Reshaping a minibinder against an AMP-binding enzyme C-terminal domain

The starting design is a 71-residue minibinder that lays two helices against an AMP-binding enzyme C-terminal domain-containing protein from Desulfofundulus. Every structure and binding outcome here comes from computation, not experiment.

Target: MLKVVKNSPTPREITREQFLFRSIEAALFQHPAVKDAAVDLVWDKKGRQLLVAYVVPSTPELSPTALKNFICRNPEIPWNEQPRRYLLVPAIPRTPSGKLQRQKLINYYLQAIDSSNRKKLFSSK

Starting design: NPNILEDDDLEFIETNARVRGEDLERLSREFRRAVGSSPREAIRIARQIARLLRAYRDFLEGAVRILRRLQ

A model of the two together, with the target as the first chain:
């Protein structure tokens, strides 16, 4: 069972983390096919912290590969601040007041992990 | 399902290497063309190439660290 644990960051880490998320979200919104986006950190099964972008596409043609290329070409984003995963999602979970519900966002990541594990198992046969 | 995850370390390295290589090839062609016709444009492109090469070096240094973890 994949376990995702997020350590409580210090106040200084919270400020840097928020800046990073806002920077990547702003870059994603420059893409004409991005309707909505949110960025968060998850822990992978090896205990590494990964940056994940969750993107609501405005067209069915938008792909994770197109987003990877788009962000990689952004001159303001260093290589080590690029999201490692881009997930196309139907909606970003927000409260009625518009605030991001990060605890619900992780469900998209967990579903993607589960689907990938099933695909790898079957494709190796 | 477009959200199916791949081995992201190798794909991440491949994507950055490919994208930066494509940009370098394009800018190199544009630089060669500009040298013969527009010194102002040639200088602009040369500076873009220099920025790209610095970013590429930084990326390669990071890629080595990632690849070592995969060994």
């Amino acid at each position: 069972m994949l376990k995702v644990v997020k350590n409580s960051p210090t106040p200084r880490e919270i400020t840097r983390e928020q800046f990073l998320f806002r920077s990547i979200e702003a870059a994603l919104f420059q893409h004409p096919a991005v309707k909505d986006a949110a960025v968060d950190l998850v822990w992978d099964k090896k205990g590494r912290q990964l940056l994940v972008a969750y993107v609501v596409p405005s067209t069915p043609e938008l792909s994770p590969t197109a987003l990877k290329n788009f962000i990689c070409r952004n001159p303001e984003i260093p290589w080590n601040e690029q999201p490692r995963r881009y997930l196309l999602v139907p909606a970003i979970p927000r409260t009625p007041s518009g605030k991001l519900q990060r605890q619900k966002l992780i469900n998209y990541y967990l579903q993607a992990i589960d689907s990938s594990n099933r695909k790898k198992l079957f494709s190796s046969k | 399902n477009p959200n199916i995850l791949e081995d992201d370390d190798l794909e991440f390295i491949e994507t950055n290497a490919r994208v930066r290589g494509e940009d370098l090839e394009r800018l190199s062609r544009e630089f060669r063309r500009a040298v013969g016709s527009s010194p102002r444009e040639a200088i602009r492109i040369a500076r873009q190439i220099a920025r790209l090469l610095r970013a590429y070096r930084d990326f390669l240094e990071g890629a080595v660290r990632i690849l070592r973890r995969l060994q």

On the binder's first helix, F12, N16 and V19 cover a patch around target C72, W79 and Q82, while acidic residues pair with target R48, K68, R73, R84 and R85. The second helix meets target W79 through D58 and F59. Each step alters the incumbent, the best design so far, and only improvements carry forward.

The first step combines F59Y and L70F on the second helix, where F59 rests on target W79 and L70 has no lasting contact. Together they impair predicted binding. No reliable pose emerges, and neither replacement can be blamed alone.

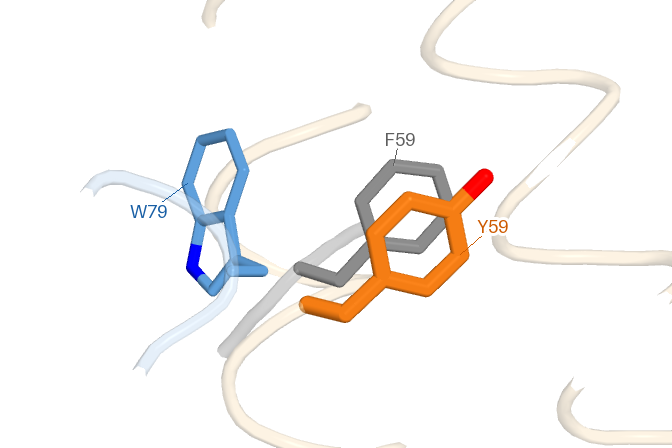
F59Y beside target W79, with the old side chain gray, the new one orange and target residues blue. Here and below, any dashes link polar atoms that lie close in one sampled model; only those that persist from model to model count as bonds in the text.

F12Q replaces a first-helix ring lying against target W79, Q82 and R84. Computed binding comes out stronger, and F12Q is kept. Glutamine still touches W79 and R84 and hydrogen-bonds to the W79 backbone, which may suit this partly polar patch. The pose also shifts, bringing the binder's N-terminus against target L87, L88 and Y109.

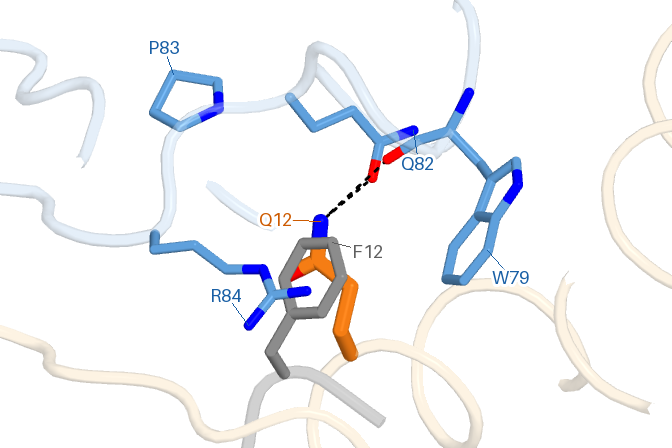
F12Q among target W79, Q82, P83 and R84.

R20K changes a first-helix arginine that only grazes target C72, N74 and their neighbours. The modelled binder appears to hold more tightly, so R20K joins the incumbent. Lysine hydrogen-bonds to the target C72 backbone, perhaps because its compact tip fits where arginine's cannot.

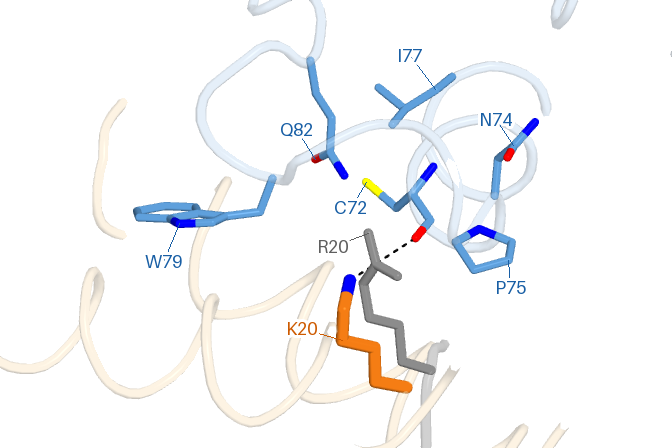
R20K near target C72, N74, W79 and Q82.

N3V alters an N-terminal loop residue that touches target L88 and pairs with its backbone. Against the incumbent, the prediction is worse. Valine keeps both contacts and adds target P64, while binder V19 loses target N69. The local contacts do not explain the decline.

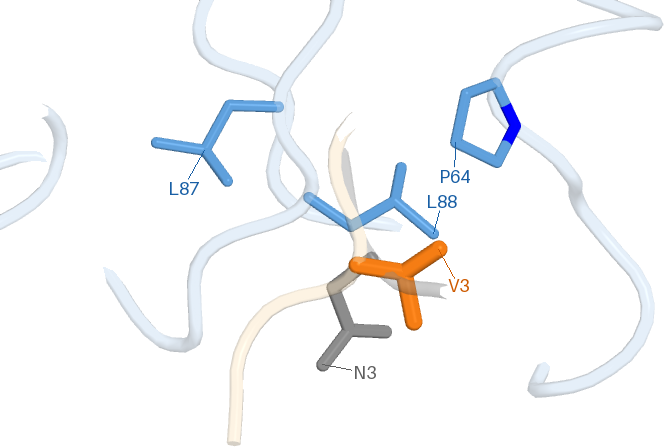
N3V beside target P64, L87 and L88.

F59Q puts an amide in place of the ring on target W79. Swapped into the incumbent, it impairs predicted binding. Glutamine still touches W79, but the pose shifts and the N-terminus loses target L87 and L88, a possible source of the cost.

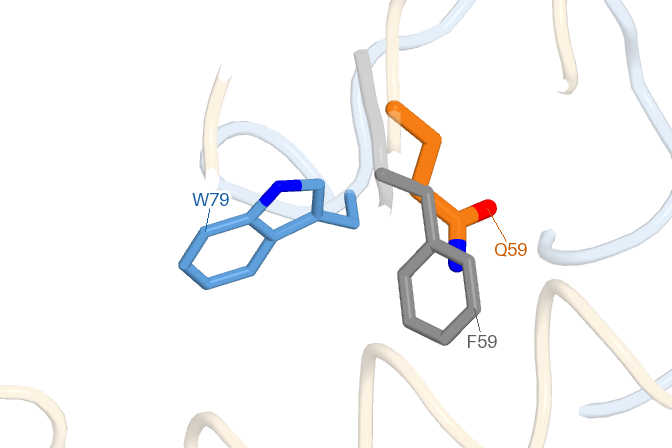
F59Q beside target W79.

N16S shortens a first-helix residue that touches target C72 and hydrogen-bonds to target Q82. Computed binding comes out far weaker. Serine loses both contacts, probably for lack of reach, and binder K20 loses its bond to C72.

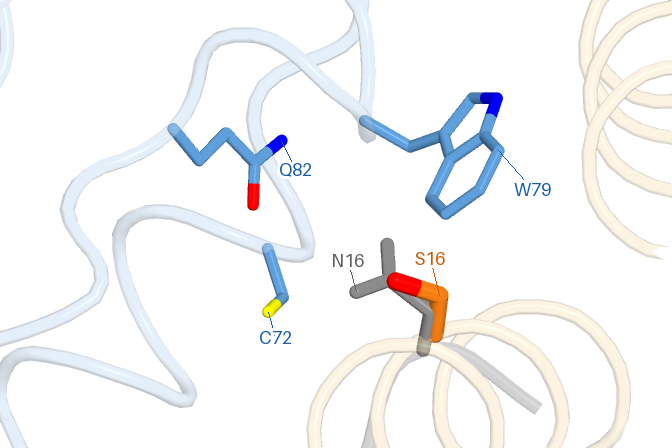
N16S with target C72, W79 and Q82.

N3F and L5R come together. Binder N3 pairs with target L88, while L5, early in the first helix, nestles against target P64, K68 and Y86 and bonds to the Y86 backbone. The modelled binder appears to hold far less tightly. In a shifted pose, F3 has no stable partner and R5 lies against target R48. This step cannot separate their effects.

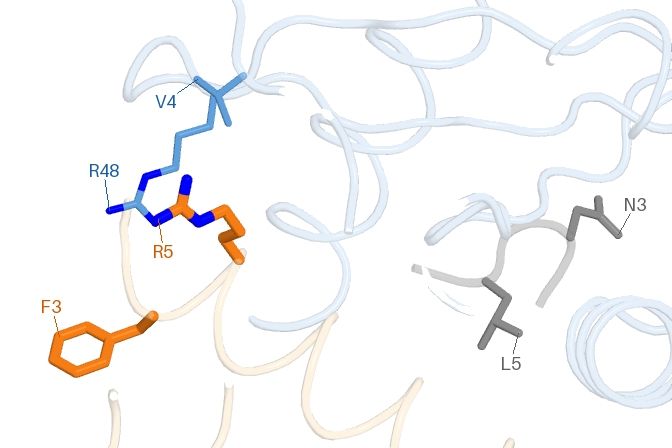
N3F and L5R near target V4 and R48, with the old binder laid onto the new pose.

L5R alone removes the same leucine from target P64, K68 and Y86. The prediction is far worse than for the incumbent, so L5R needs no help from N3F to do harm. Arginine bonds to the target Q49 backbone as the pose shifts and N-terminal contacts break. Positive charge is plausibly unwelcome on so basic a surface.

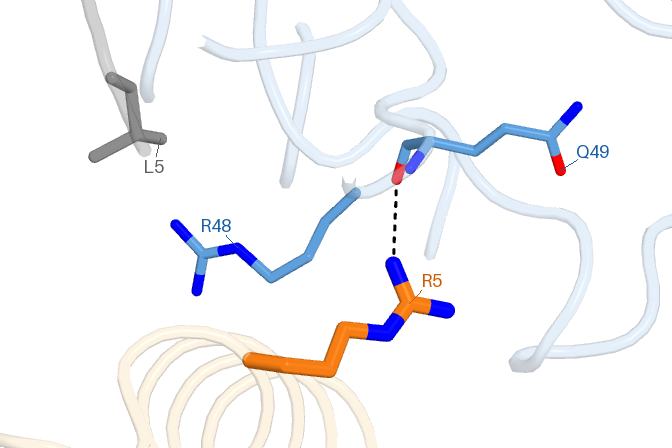
L5R near target R48 and Q49, with the old binder laid onto the new pose.

G62M adds a side chain where the second helix just brushes target W79. The change greatly impairs predicted binding. Methionine reaches W79, but the binder moves and loses target L88 and Y109, suggesting that the earlier pose has no room for it.

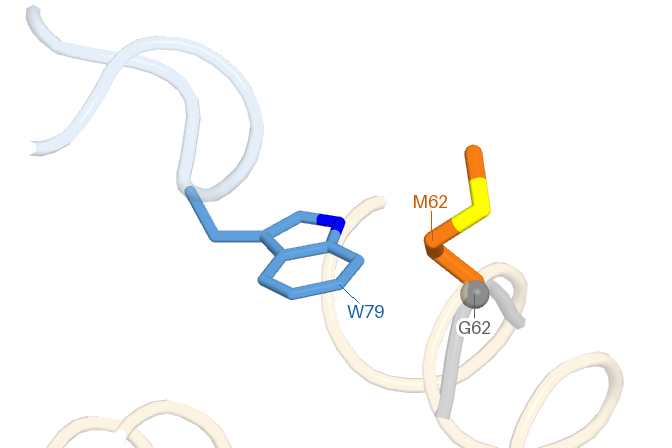
G62M beside target W79.

D7E lengthens a first-helix aspartate that forms a salt bridge with target K68 and bonds through its backbone to target R84 and R85. Computed binding comes out far weaker. The pose shifts and glutamate finds no lasting partner. Since the charge is unchanged, geometry is the likely cause.

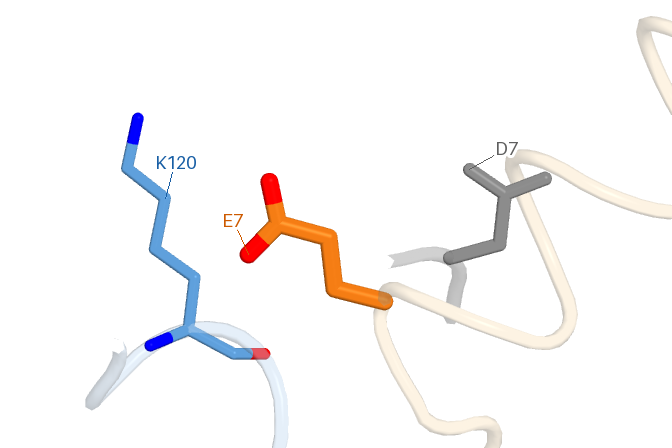
D7E and target K120, with the old binder laid onto the new pose.

D9K reverses a first-helix charge paired with target R84. The modelled binder appears to hold less tightly. Lysine lies against R84, so repulsion probably replaces the salt bridge.

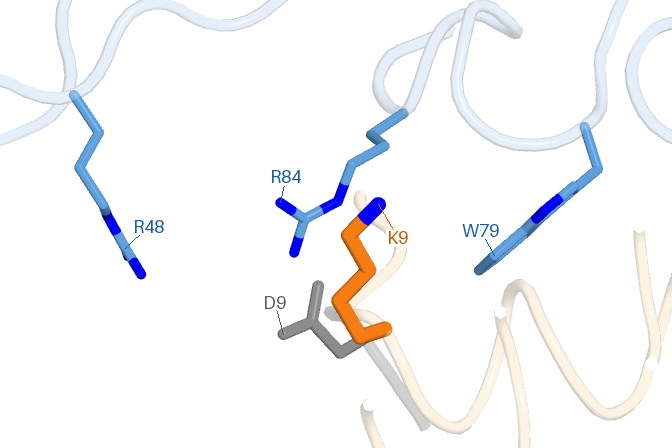
D9K among target R48, W79 and R84.

F59A trims the ring on target W79 to a methyl group. The prediction is better, and F59A is kept. Alanine only skims W79, but binder D9 and I13 now lie against it, and T15 reaches target N69. Removing bulk may let the first helix settle closer, in a way that the longer glutamine does not.

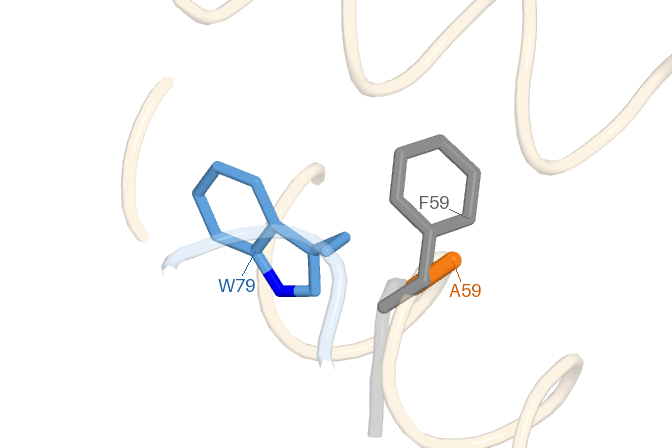
F59A beside target W79.

K20D replaces the lysine bonded to the target C72 backbone. Swapped into the incumbent, it severely impairs predicted binding. No dependable pose is found, although aspartate's inability to donate that hydrogen bond is a plausible cause.

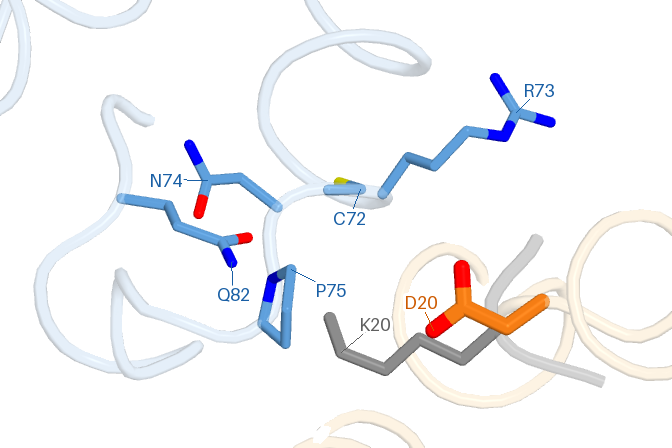
K20D near target C72, R73 and N74, with the variant laid onto the earlier design's pose.

L5E and L52I change the leucine against target P64, K68 and Y86 and a second-helix leucine that grazes target P75. Computed binding comes out stronger, and both are kept. E5 merely brushes target R48, and N-terminal contacts with target L87, L88 and Y109 disappear. In exchange, binder I52 and R51 rest on P75, and D8 pairs with target R84. An acid may suit this basic surface better than arginine at position 5, but neither replacement can be credited alone.

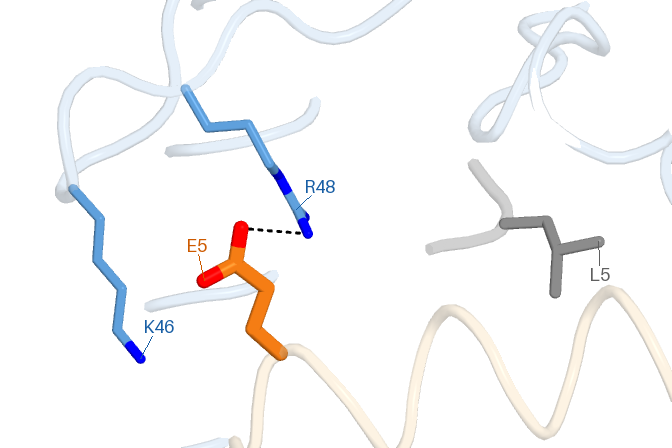
L5E near target K46 and R48, with the old binder laid onto the new pose.

D23I replaces a first-helix acid paired with target R73. The modelled binder appears to hold less tightly. Isoleucine touches R73 but cannot balance its charge, and binder E22 loses its own bridge to R73, which probably adds to the cost.

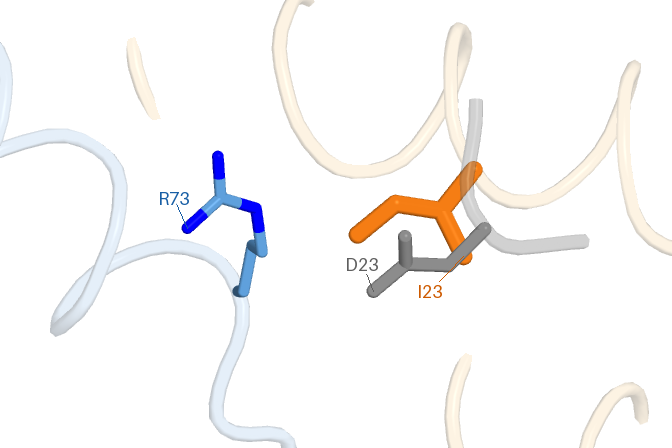
D23I beside target R73.

D58N neutralizes a second-helix residue at the edge of target W79. The prediction is about equivalent, and the incumbent stays. Asparagine remains just as peripheral, suggesting that this charge matters little.

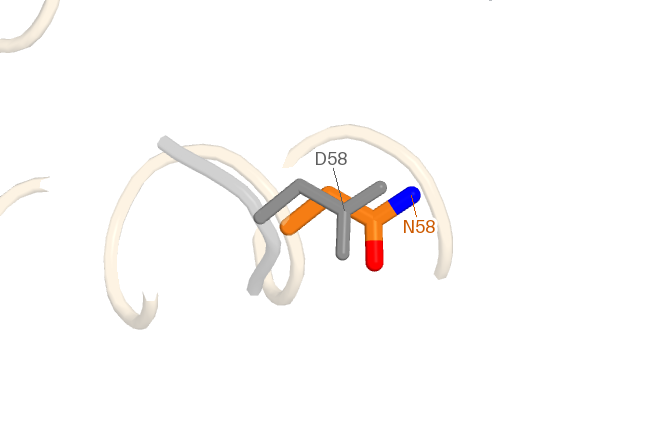
D58N, with no target residue close enough to draw.

N16Q and D58E lengthen two side chains: N16 touches target C72 and W79 and bonds to target Q82, while D58 skims W79. Together they greatly impair predicted binding. Both keep their contacts, while binder Q12 trades its bond to Q82 for one to the W79 backbone. These small differences neither explain so large a loss nor assign it to one replacement.

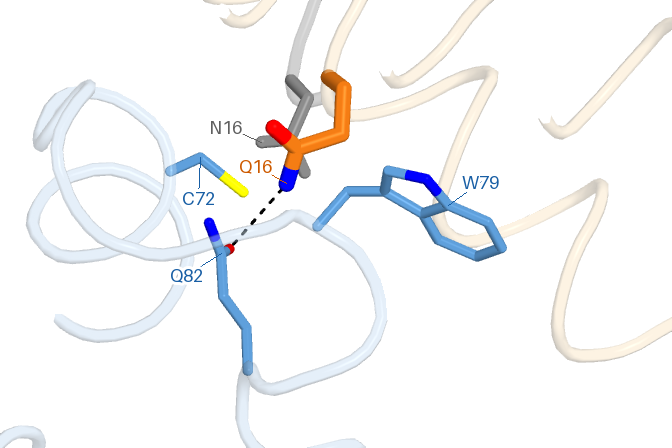
N16Q with target C72, W79 and Q82.

The best design carries L5E, F12Q, R20K, L52I and F59A. Its interface is confidently modelled, and its predicted binding is far better than the starting design's.

Final design: NPNIEEDDDLEQIETNARVKGEDLERLSREFRRAVGSSPREAIRIARQIARILRAYRDALEGAVRILRRLQ

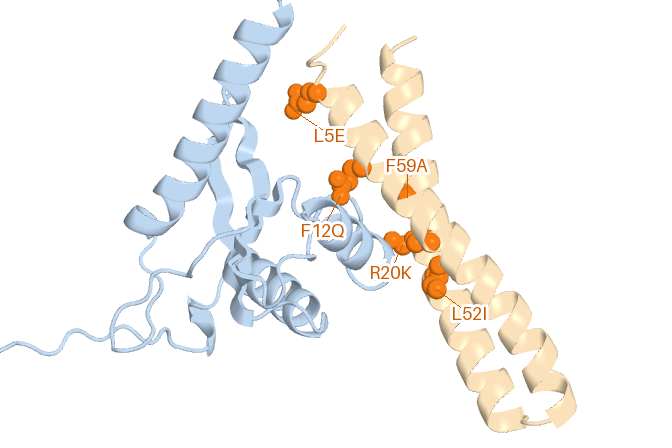
The final complex, with the target pale blue, the binder pale orange and side chains that differ from the start as orange spheres.

The predictions favor an interface carried by the binder's first helix. At its centre, Q12 and N16 offer amides to target Q82, and K20 donates a hydrogen bond to the target C72 backbone. Around them, binder I13 covers target W79, and T15 and V19 cover C72. Acids flank this centre, D8 and D9 facing target R84, and E22 and D23 facing target R73.

On the second helix, the predictions favor small residues at 59 and 62, near target W79. Binder R51, I52 and A55 meet target P75, with R51 also pairing with target E76, though their separate contributions are untested. The predictions disfavor positive charge at binder positions 5 and 9, a longer acid at 7, a shorter side chain at 16, an acid at 20 and a hydrophobic substitute for the acid at 23.